Target, a MoaD/ThiS family protein from a Thorarchaeota archaeon: MSWVSCLTQDLRTIRATLVEVTSTKTVADLLHELNLSTDHVVLVDGQRLELDALVNENDRVVVLPLITGG

Starting nanobody: QVQLQESGGGLVQAGGSLRLSCAASGHTNNIYAMGWFRQAPGKEREFVGAINFVYDTISYADSVKDRFTISRDNAKNTVYLEMNNLKPEDTAVYYCAALEWTLIDGYFVIDYEYWGQGTQVTVSS

The two are predicted to dock like this:
């Protein structure tokens, strides 16, 4: 079964951060406020957002480290 | 729960093309990946290809990567398998599968796997 190649390299539990957004801002600005680099994936409602996209007050935002090598 | 429904299978002559669709419904907000598997008579189920929704990557089995294309409809939770230059050895039941992620105590975990019922593809010589 090759689901492993779809899941990325090491099948490791990925530490994620659930973030409360207090005012509308870009993904890039949110990451900066969290002292995180732009090497992160940001999800809202399961949808990945680009760095210039907006996150809004009360969005359920999940932040993950970007995993390269896929 | 996620429900998967395949469509688009059928009978086609060698060298022909088919497009399979897989529609996901139910609780679809946390899909990690969707993909295609196939099982020919007397053989084990084998990976065909998958699209990762979180990291935006697509992968294929070596046997099909020059002939098959996976895509998704961004407006819908639908994934497609475009099969070109079909060969008799591509004859199989094709299954859509999905992986769902969850957060458990701050950890991103792949918890659930869902399967469709399958759609028959028959390639005649």
């Amino acid at each position: 079964m090759s689901w492993v190649s779809c899941l990325t390299q090491d099948l490791r539990t990925i530490r994620a951060t659930l973030v409360e957004v207090t005012s509308t801002k870009t993904v890039a600005d949110l990451l900066h406020e969290l002292n995180l680099s732009t090497d992160h994936v940001v999800l809202v409602d399961g949808q990945r957002l680009e760095l210039d996209a907006l996150v809004n007050e009360n969005d359920r935002v999940v932040v993950l480290p970007l995993i390269t090598g896929g | 729960q996620v429900q998967l429904q395949e469509s688009g299978g059928g009978l086609v002559q060698a060298g022909g093309s088919l497009r399979l669709s897989c529609a996901a419904s139910g609780h679809t907000n946390n899909i990690y990946a969707m993909g295609w598997f196939r099982q020919a008579p007397g053989k084990e189920r084998e990976f065909v290809g998958a699209i990762n929704f979180v990291y935006d990557t697509i992968s294929y089995a070596d046997s099909v990567k020059d002939r098959f294309t996976i895509s998704r409809d961004n407006a819908k939770n639908t994934v497609y398998l475009e099969m070109n230059n079909l060969k008799p050895e591509d004859t199989a039941v094709y299954y859509c599968a999905a992986l769902e992620w969850t957060l458990i105590d701050g950890y991103f975990v792949i918890d659930y796997e869902y399967w469709g019922q399958g759609t028959q593809v028959t390639v005649s010589s």

The site included a hydrophobic patch (target Ile14, Val41, Leu43, Val62, Leu64), a polar loop from Asp45 to Glu50, and Trp3 near the N-terminus. The nanobody met it mainly through CDR2 and CDR3. All structures and binding outcomes here were computed, and none was checked by experiment.

Numbering is sequential along each chain. Swapped residues are the binder's, and the residues they touch are the target's. Each variant was compared with the parent, the best design up to then.

The first variant changed tyrosine 55 to histidine in CDR2 and leucine 103 to phenylalanine in CDR3. Tyr55 had rested on Val41, Leu66 and Ile67, and Leu103 on Val62. The pair was predicted to diminish binding. No reliable complex emerged, so either histidine's polarity or phenylalanine's bulk could have been responsible.

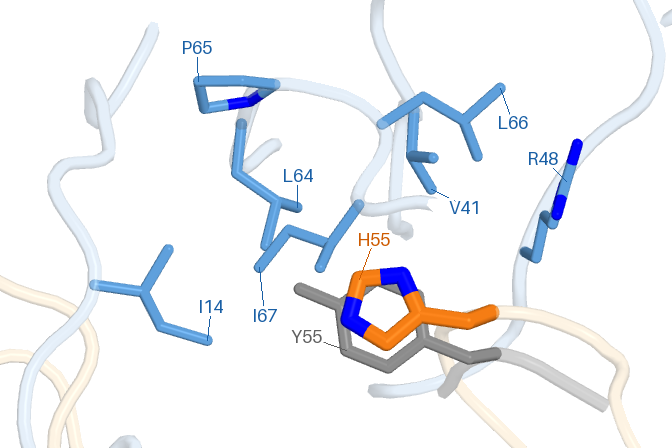
Tyrosine 55 to histidine near Val41, Leu66 and Ile67, with the old side chain gray, the new one orange and target residues blue. Here and below, any dashes link polar atoms that lie close in one sampled model; the discussion ignores those that don't recur across predictions.

In CDR3, leucine 99 to glutamine came with leucine 103 to isoleucine, at positions touching Trp3 and Val62 respectively. Predicted binding held steady. Gln99 still lay against Trp3, and Ile103 reached Ala16 and Leu18 as well as Val62, apparently an equivalent aliphatic fit.

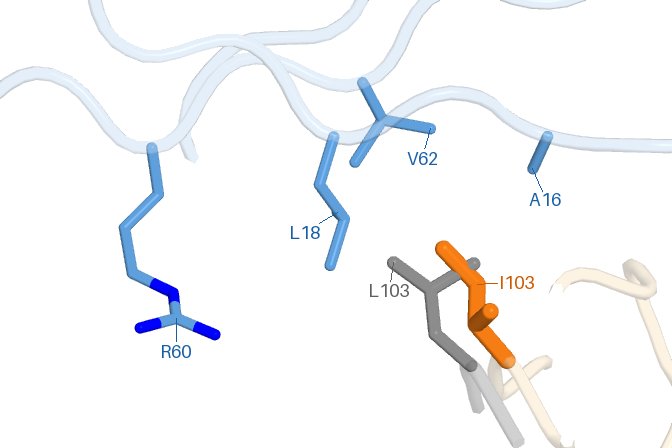
Leucine 103 to isoleucine, with target Ala16, Leu18 and Val62.

Tyrosine 55 to aspartate was paired with phenylalanine 108 to tyrosine. Tyr55 had its nonpolar contacts, while Phe108, in CDR3, covered Ile14 and Leu64 and made a backbone hydrogen bond with Ile14. These swaps were predicted to diminish binding. The model found no dependable arrangement, perhaps because both brought polar groups to hydrophobic surface.

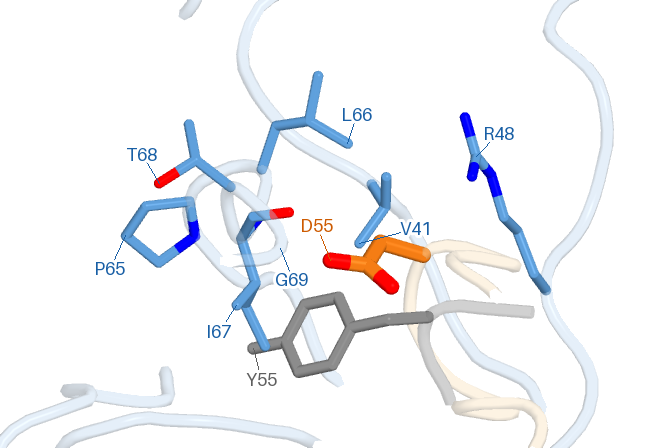
Tyrosine 55 to aspartate, with target Val41, Leu66 and Ile67.

Glycine 106 to aspartate and phenylalanine 108 to isoleucine altered CDR3 residues whose backbones bonded to Ala16 and Ile14. Binding was predicted to stay about level. Asp106 kept its bond and added a salt bridge to Arg15, while Ile108 touched Leu11 and Leu64 but lost its bond, so gain and loss may have cancelled.

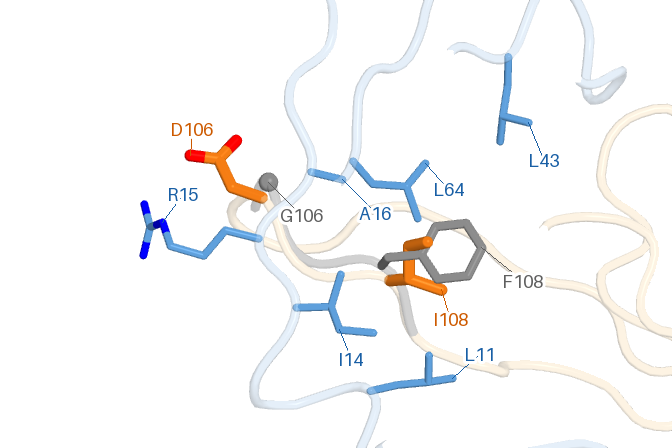
Phenylalanine 108 to isoleucine and glycine 106 to aspartate, with target Leu11, Arg15, Ala16 and Leu64.

Aspartate 56 to serine, in CDR2, accompanied tyrosine 107 to leucine, in CDR3. Asp56 had formed a salt bridge with Arg48 while sitting near the like-charged Glu50; Tyr107 had touched Thr13 and hydrogen-bonded to Arg15. Predicted binding hardly moved. Both replacements only grazed the target, but a new backbone bond from binder Ile110 to Arg12 may have compensated.

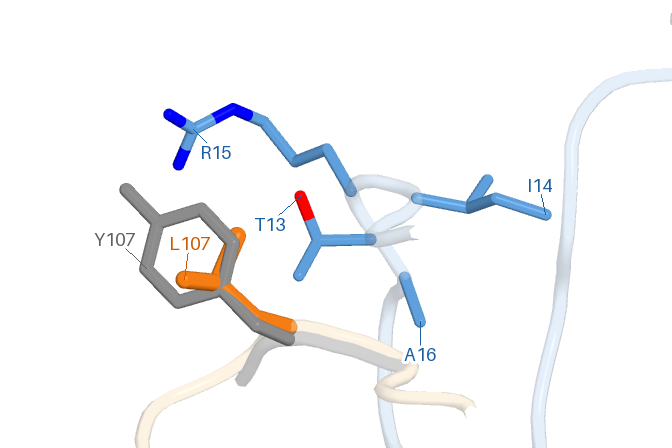
Tyrosine 107 to leucine, with target Thr13, Ile14 and Arg15.

Another variant combined asparagine 30 to phenylalanine, in CDR1, with glycine 106 to glutamate. Asn30 had no lasting contact, and Gly106 had its backbone bond to Ala16. The pair was predicted to boost binding greatly and became the parent. Phe30 lay on Asp45 and Gly46, and Glu106 kept the bond while reaching Leu18. Binder Asn29 gained a bond to Gln47, though binder Asp56 lost its salt bridge. Wider coverage probably helped, but neither swap was tested alone.

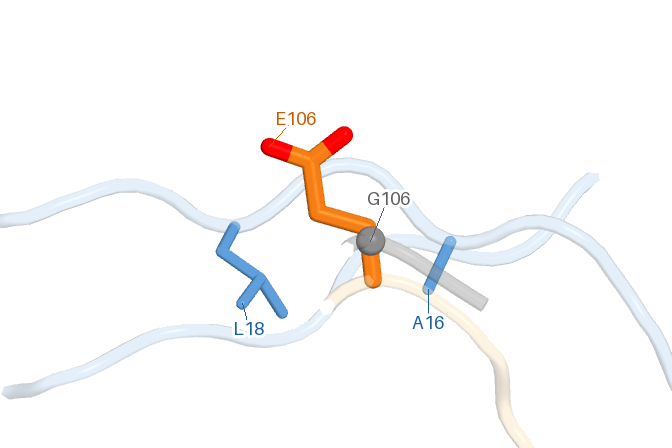
Glycine 106 to glutamate, with target Ala16 and Leu18.

Tryptophan 101 to threonine and phenylalanine 108 to tryptophan changed two CDR3 rings that now shared Leu43, with Trp101 also touching Gly46. They were predicted to diminish binding sharply. No credible complex formed; threonine may have left a gap, or the larger ring crowded the patch.

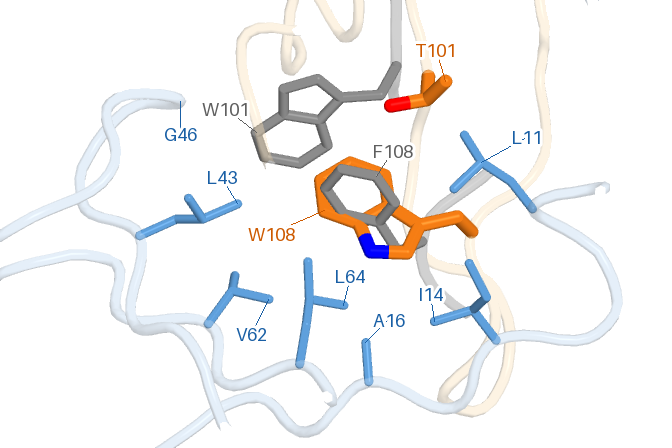
Phenylalanine 108 to tryptophan and tryptophan 101 to threonine, with target Ile14, Leu43, Gly46 and Leu64.

Asparagine 29 to serine, in CDR1, was tried with phenylalanine 108 to leucine. Asn29 had bonded to Asp45 and Gln47, and Phe108 had covered Ile14, Leu43 and Leu64. Predicted binding was essentially unchanged. Ser29 retained only the Gln47 bond and Leu108 shifted to Leu11, where binder Tyr32 and Ile110 joined it, possibly offsetting the losses.

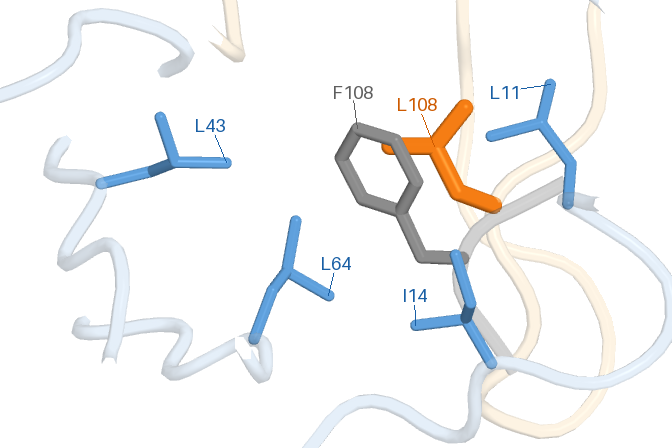
Phenylalanine 108 to leucine, with target Leu11, Ile14, Leu43 and Leu64.

Tyrosine 55 to asparagine went with aspartate 56 to isoleucine. Tyr55 had spanned Ile14, Val41, Leu66 and Ile67, whereas Asp56 merely brushed Arg48. This variant was predicted to diminish binding. Ile56 settled against Arg48, but Asn55 made only a hydrogen bond to the Ile67 backbone, suggesting that the ring's hydrophobic contact was missed.

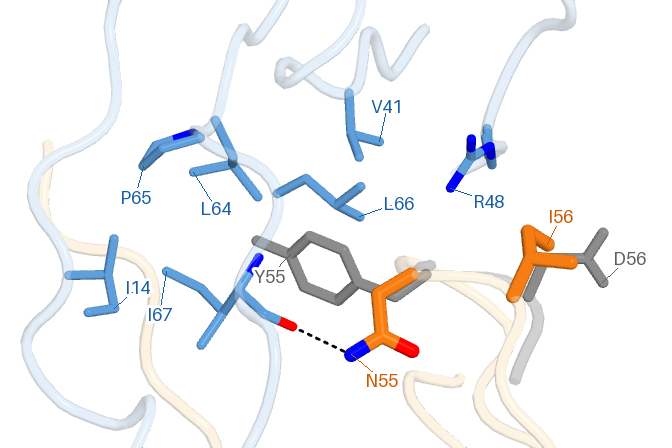
Tyrosine 55 to asparagine and aspartate 56 to isoleucine, with target Val41, Arg48 and Ile67.

Tyrosine 107 to tryptophan and phenylalanine 108 to tryptophan enlarged neighbours that lay on Thr13 and Arg15 and on the hydrophobic patch, respectively. The change was predicted to diminish binding severely. No trustworthy placement was found. Both variants carrying Trp108 had fared this way, hinting at limited room there.

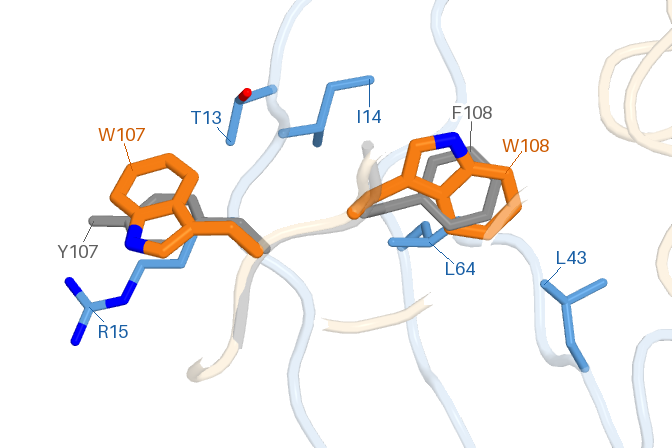
Phenylalanine 108 and tyrosine 107 to tryptophan, with target Ile14, Arg15 and Leu64.

Leucine 99 to glutamate, at a position touching Trp3 and Val4, was combined with phenylalanine 108 to isoleucine on the patch. Binding was predicted to remain much the same. Glu99 stayed on Trp3 and formed a salt bridge with Arg12. Ile108 held Ile14 and Leu64 but not Leu43, apparently an adequate substitute.

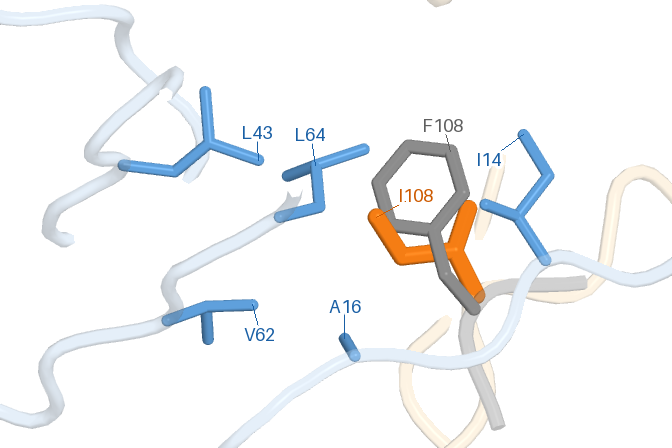
Phenylalanine 108 to isoleucine, with target Ile14, Leu43 and Leu64.

Phenylalanine 30 to histidine and tyrosine 107 to lysine replaced rings resting on Asp45 and Gly46, and on Thr13 and Arg15. Together they were predicted to diminish binding. His30 lost steady contact, and binder Asn29 lost its Gln47 bond. Lys107 kept only Thr13, possibly repelled by Arg15.

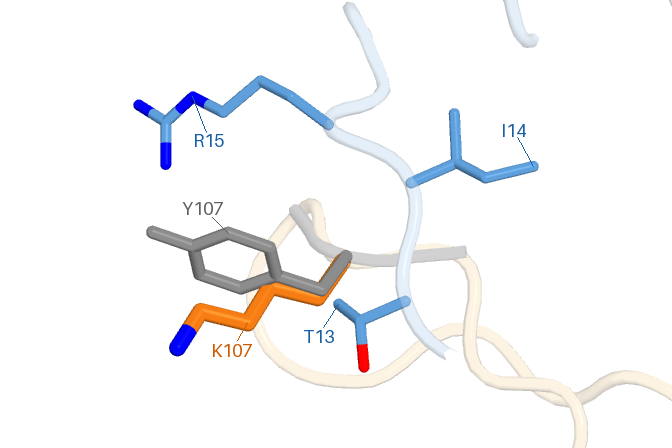
Tyrosine 107 to lysine, with target Thr13 and Arg15.

Valine 109 to isoleucine and glutamate 113 to methionine both fell in CDR3. Val109 had skimmed Arg12 and Thr13; Glu113 had touched Trp3 and hydrogen-bonded to Ser2. The swaps were predicted to diminish binding. Ile109 made no stable contact and Met113 kept only Trp3, so losing the polar link to Ser2 may have mattered.

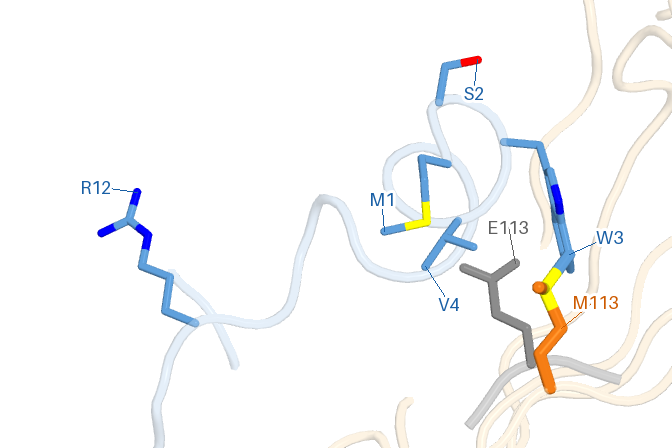
Glutamate 113 to methionine, with target Ser2 and Trp3.

Aspartate 56 to glutamine and leucine 99 to tryptophan altered a faint contact with Arg48 and a firmer one with Trp3 and Val4. Predicted binding showed no real change. Gln56 lay along Arg48 and bonded to Glu50, and Trp99 touched Trp3 and Leu7. Losses elsewhere, including binder Tyr55's backbone bond to Arg48, perhaps balanced these gains.

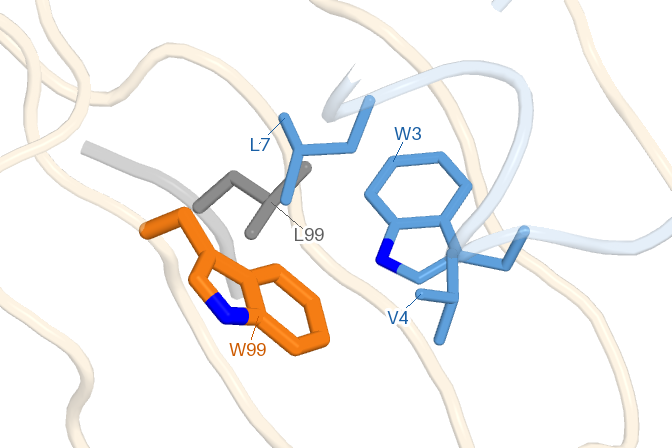
Leucine 99 to tryptophan, with target Trp3, Val4 and Leu7.

Glutamate 100 to arginine, at a CDR3 position without steady contact, came with phenylalanine 108 to leucine on the patch. This pair was predicted to boost binding and became the parent. Arg100 also stayed clear of the target, Leu108 kept Ile14 and its backbone bond, and binder Tyr32 and Ile110 reached Leu11. The contacts did not explain the gain well, since Leu108 had brought none alongside Ser29.

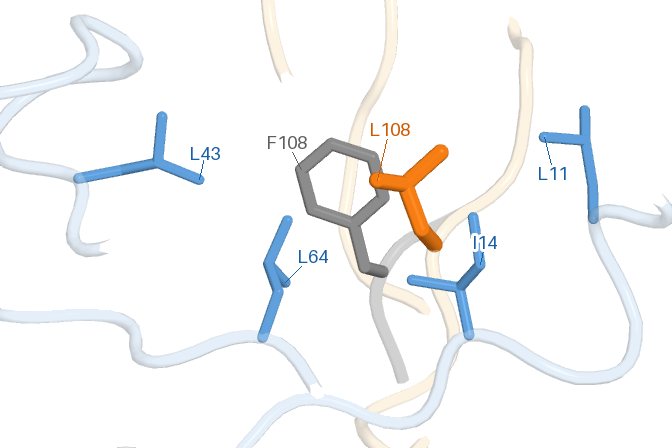
Phenylalanine 108 to leucine, with target Leu11, Ile14 and Leu64.

Tyrosine 55 to phenylalanine was paired with aspartate 56 to tryptophan. Tyr55 had touched Ile14, Val41, Leu64 and Ile67 and bonded to the Pro65 backbone; Asp56 still only brushed Arg48. The variant was predicted to boost binding and was kept. Phe55 lay among Gln9, Leu11, Ile14, Val41 and Leu64, its backbone bonding to Arg48, while Trp56 covered Arg48 and Glu50. Dropping the hydroxyl may have let the ring sit deeper, and tryptophan offered a broad face to those long side chains.

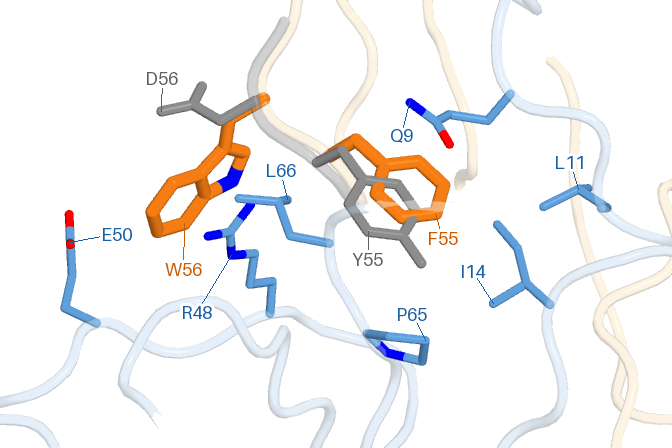
Tyrosine 55 to phenylalanine and aspartate 56 to tryptophan, with target Leu11, Ile14, Arg48 and Glu50.

That variant was the best overall, with a confidently modelled interface and far better predicted binding than the start. It carried Phe30, Phe55, Trp56, Arg100, Glu106 and Leu108.

Final nanobody: QVQLQESGGGLVQAGGSLRLSCAASGHTNFIYAMGWFRQAPGKEREFVGAINFVFWTISYADSVKDRFTISRDNAKNTVYLEMNNLKPEDTAVYYCAALRWTLIDEYLVIDYEYWGQGTQVTVSS

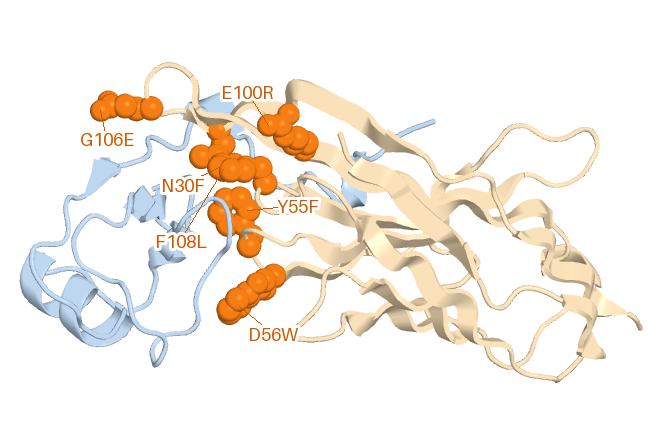
The whole final complex, target pale blue and binder pale orange, with side chains that differ from the start as orange spheres.

The predictions favored hydrophobic cover for target Leu11, Ile14, Val41, Leu43 and Leu64, supplied by a phenyl ring at binder position 55, tryptophan at 101 and a moderately sized side chain such as leucine at 108. They also favored aromatics at 30 and 56 against the target's polar loop, and glutamate at 106, which ended up bonded to the Ala16 backbone and salt-bridged to Arg15. Target Trp3 stayed enclosed by binder Ala33, Phe37 and Leu99, although position 99 accepted varied chemistry.

The predictions argued most consistently against histidine, aspartate or asparagine at 55 and tryptophan at 108, and more tentatively against giving up Phe30, Trp101, Glu113 or, for lysine, Tyr107. Because swaps always came in pairs, each single-position preference remained an inference.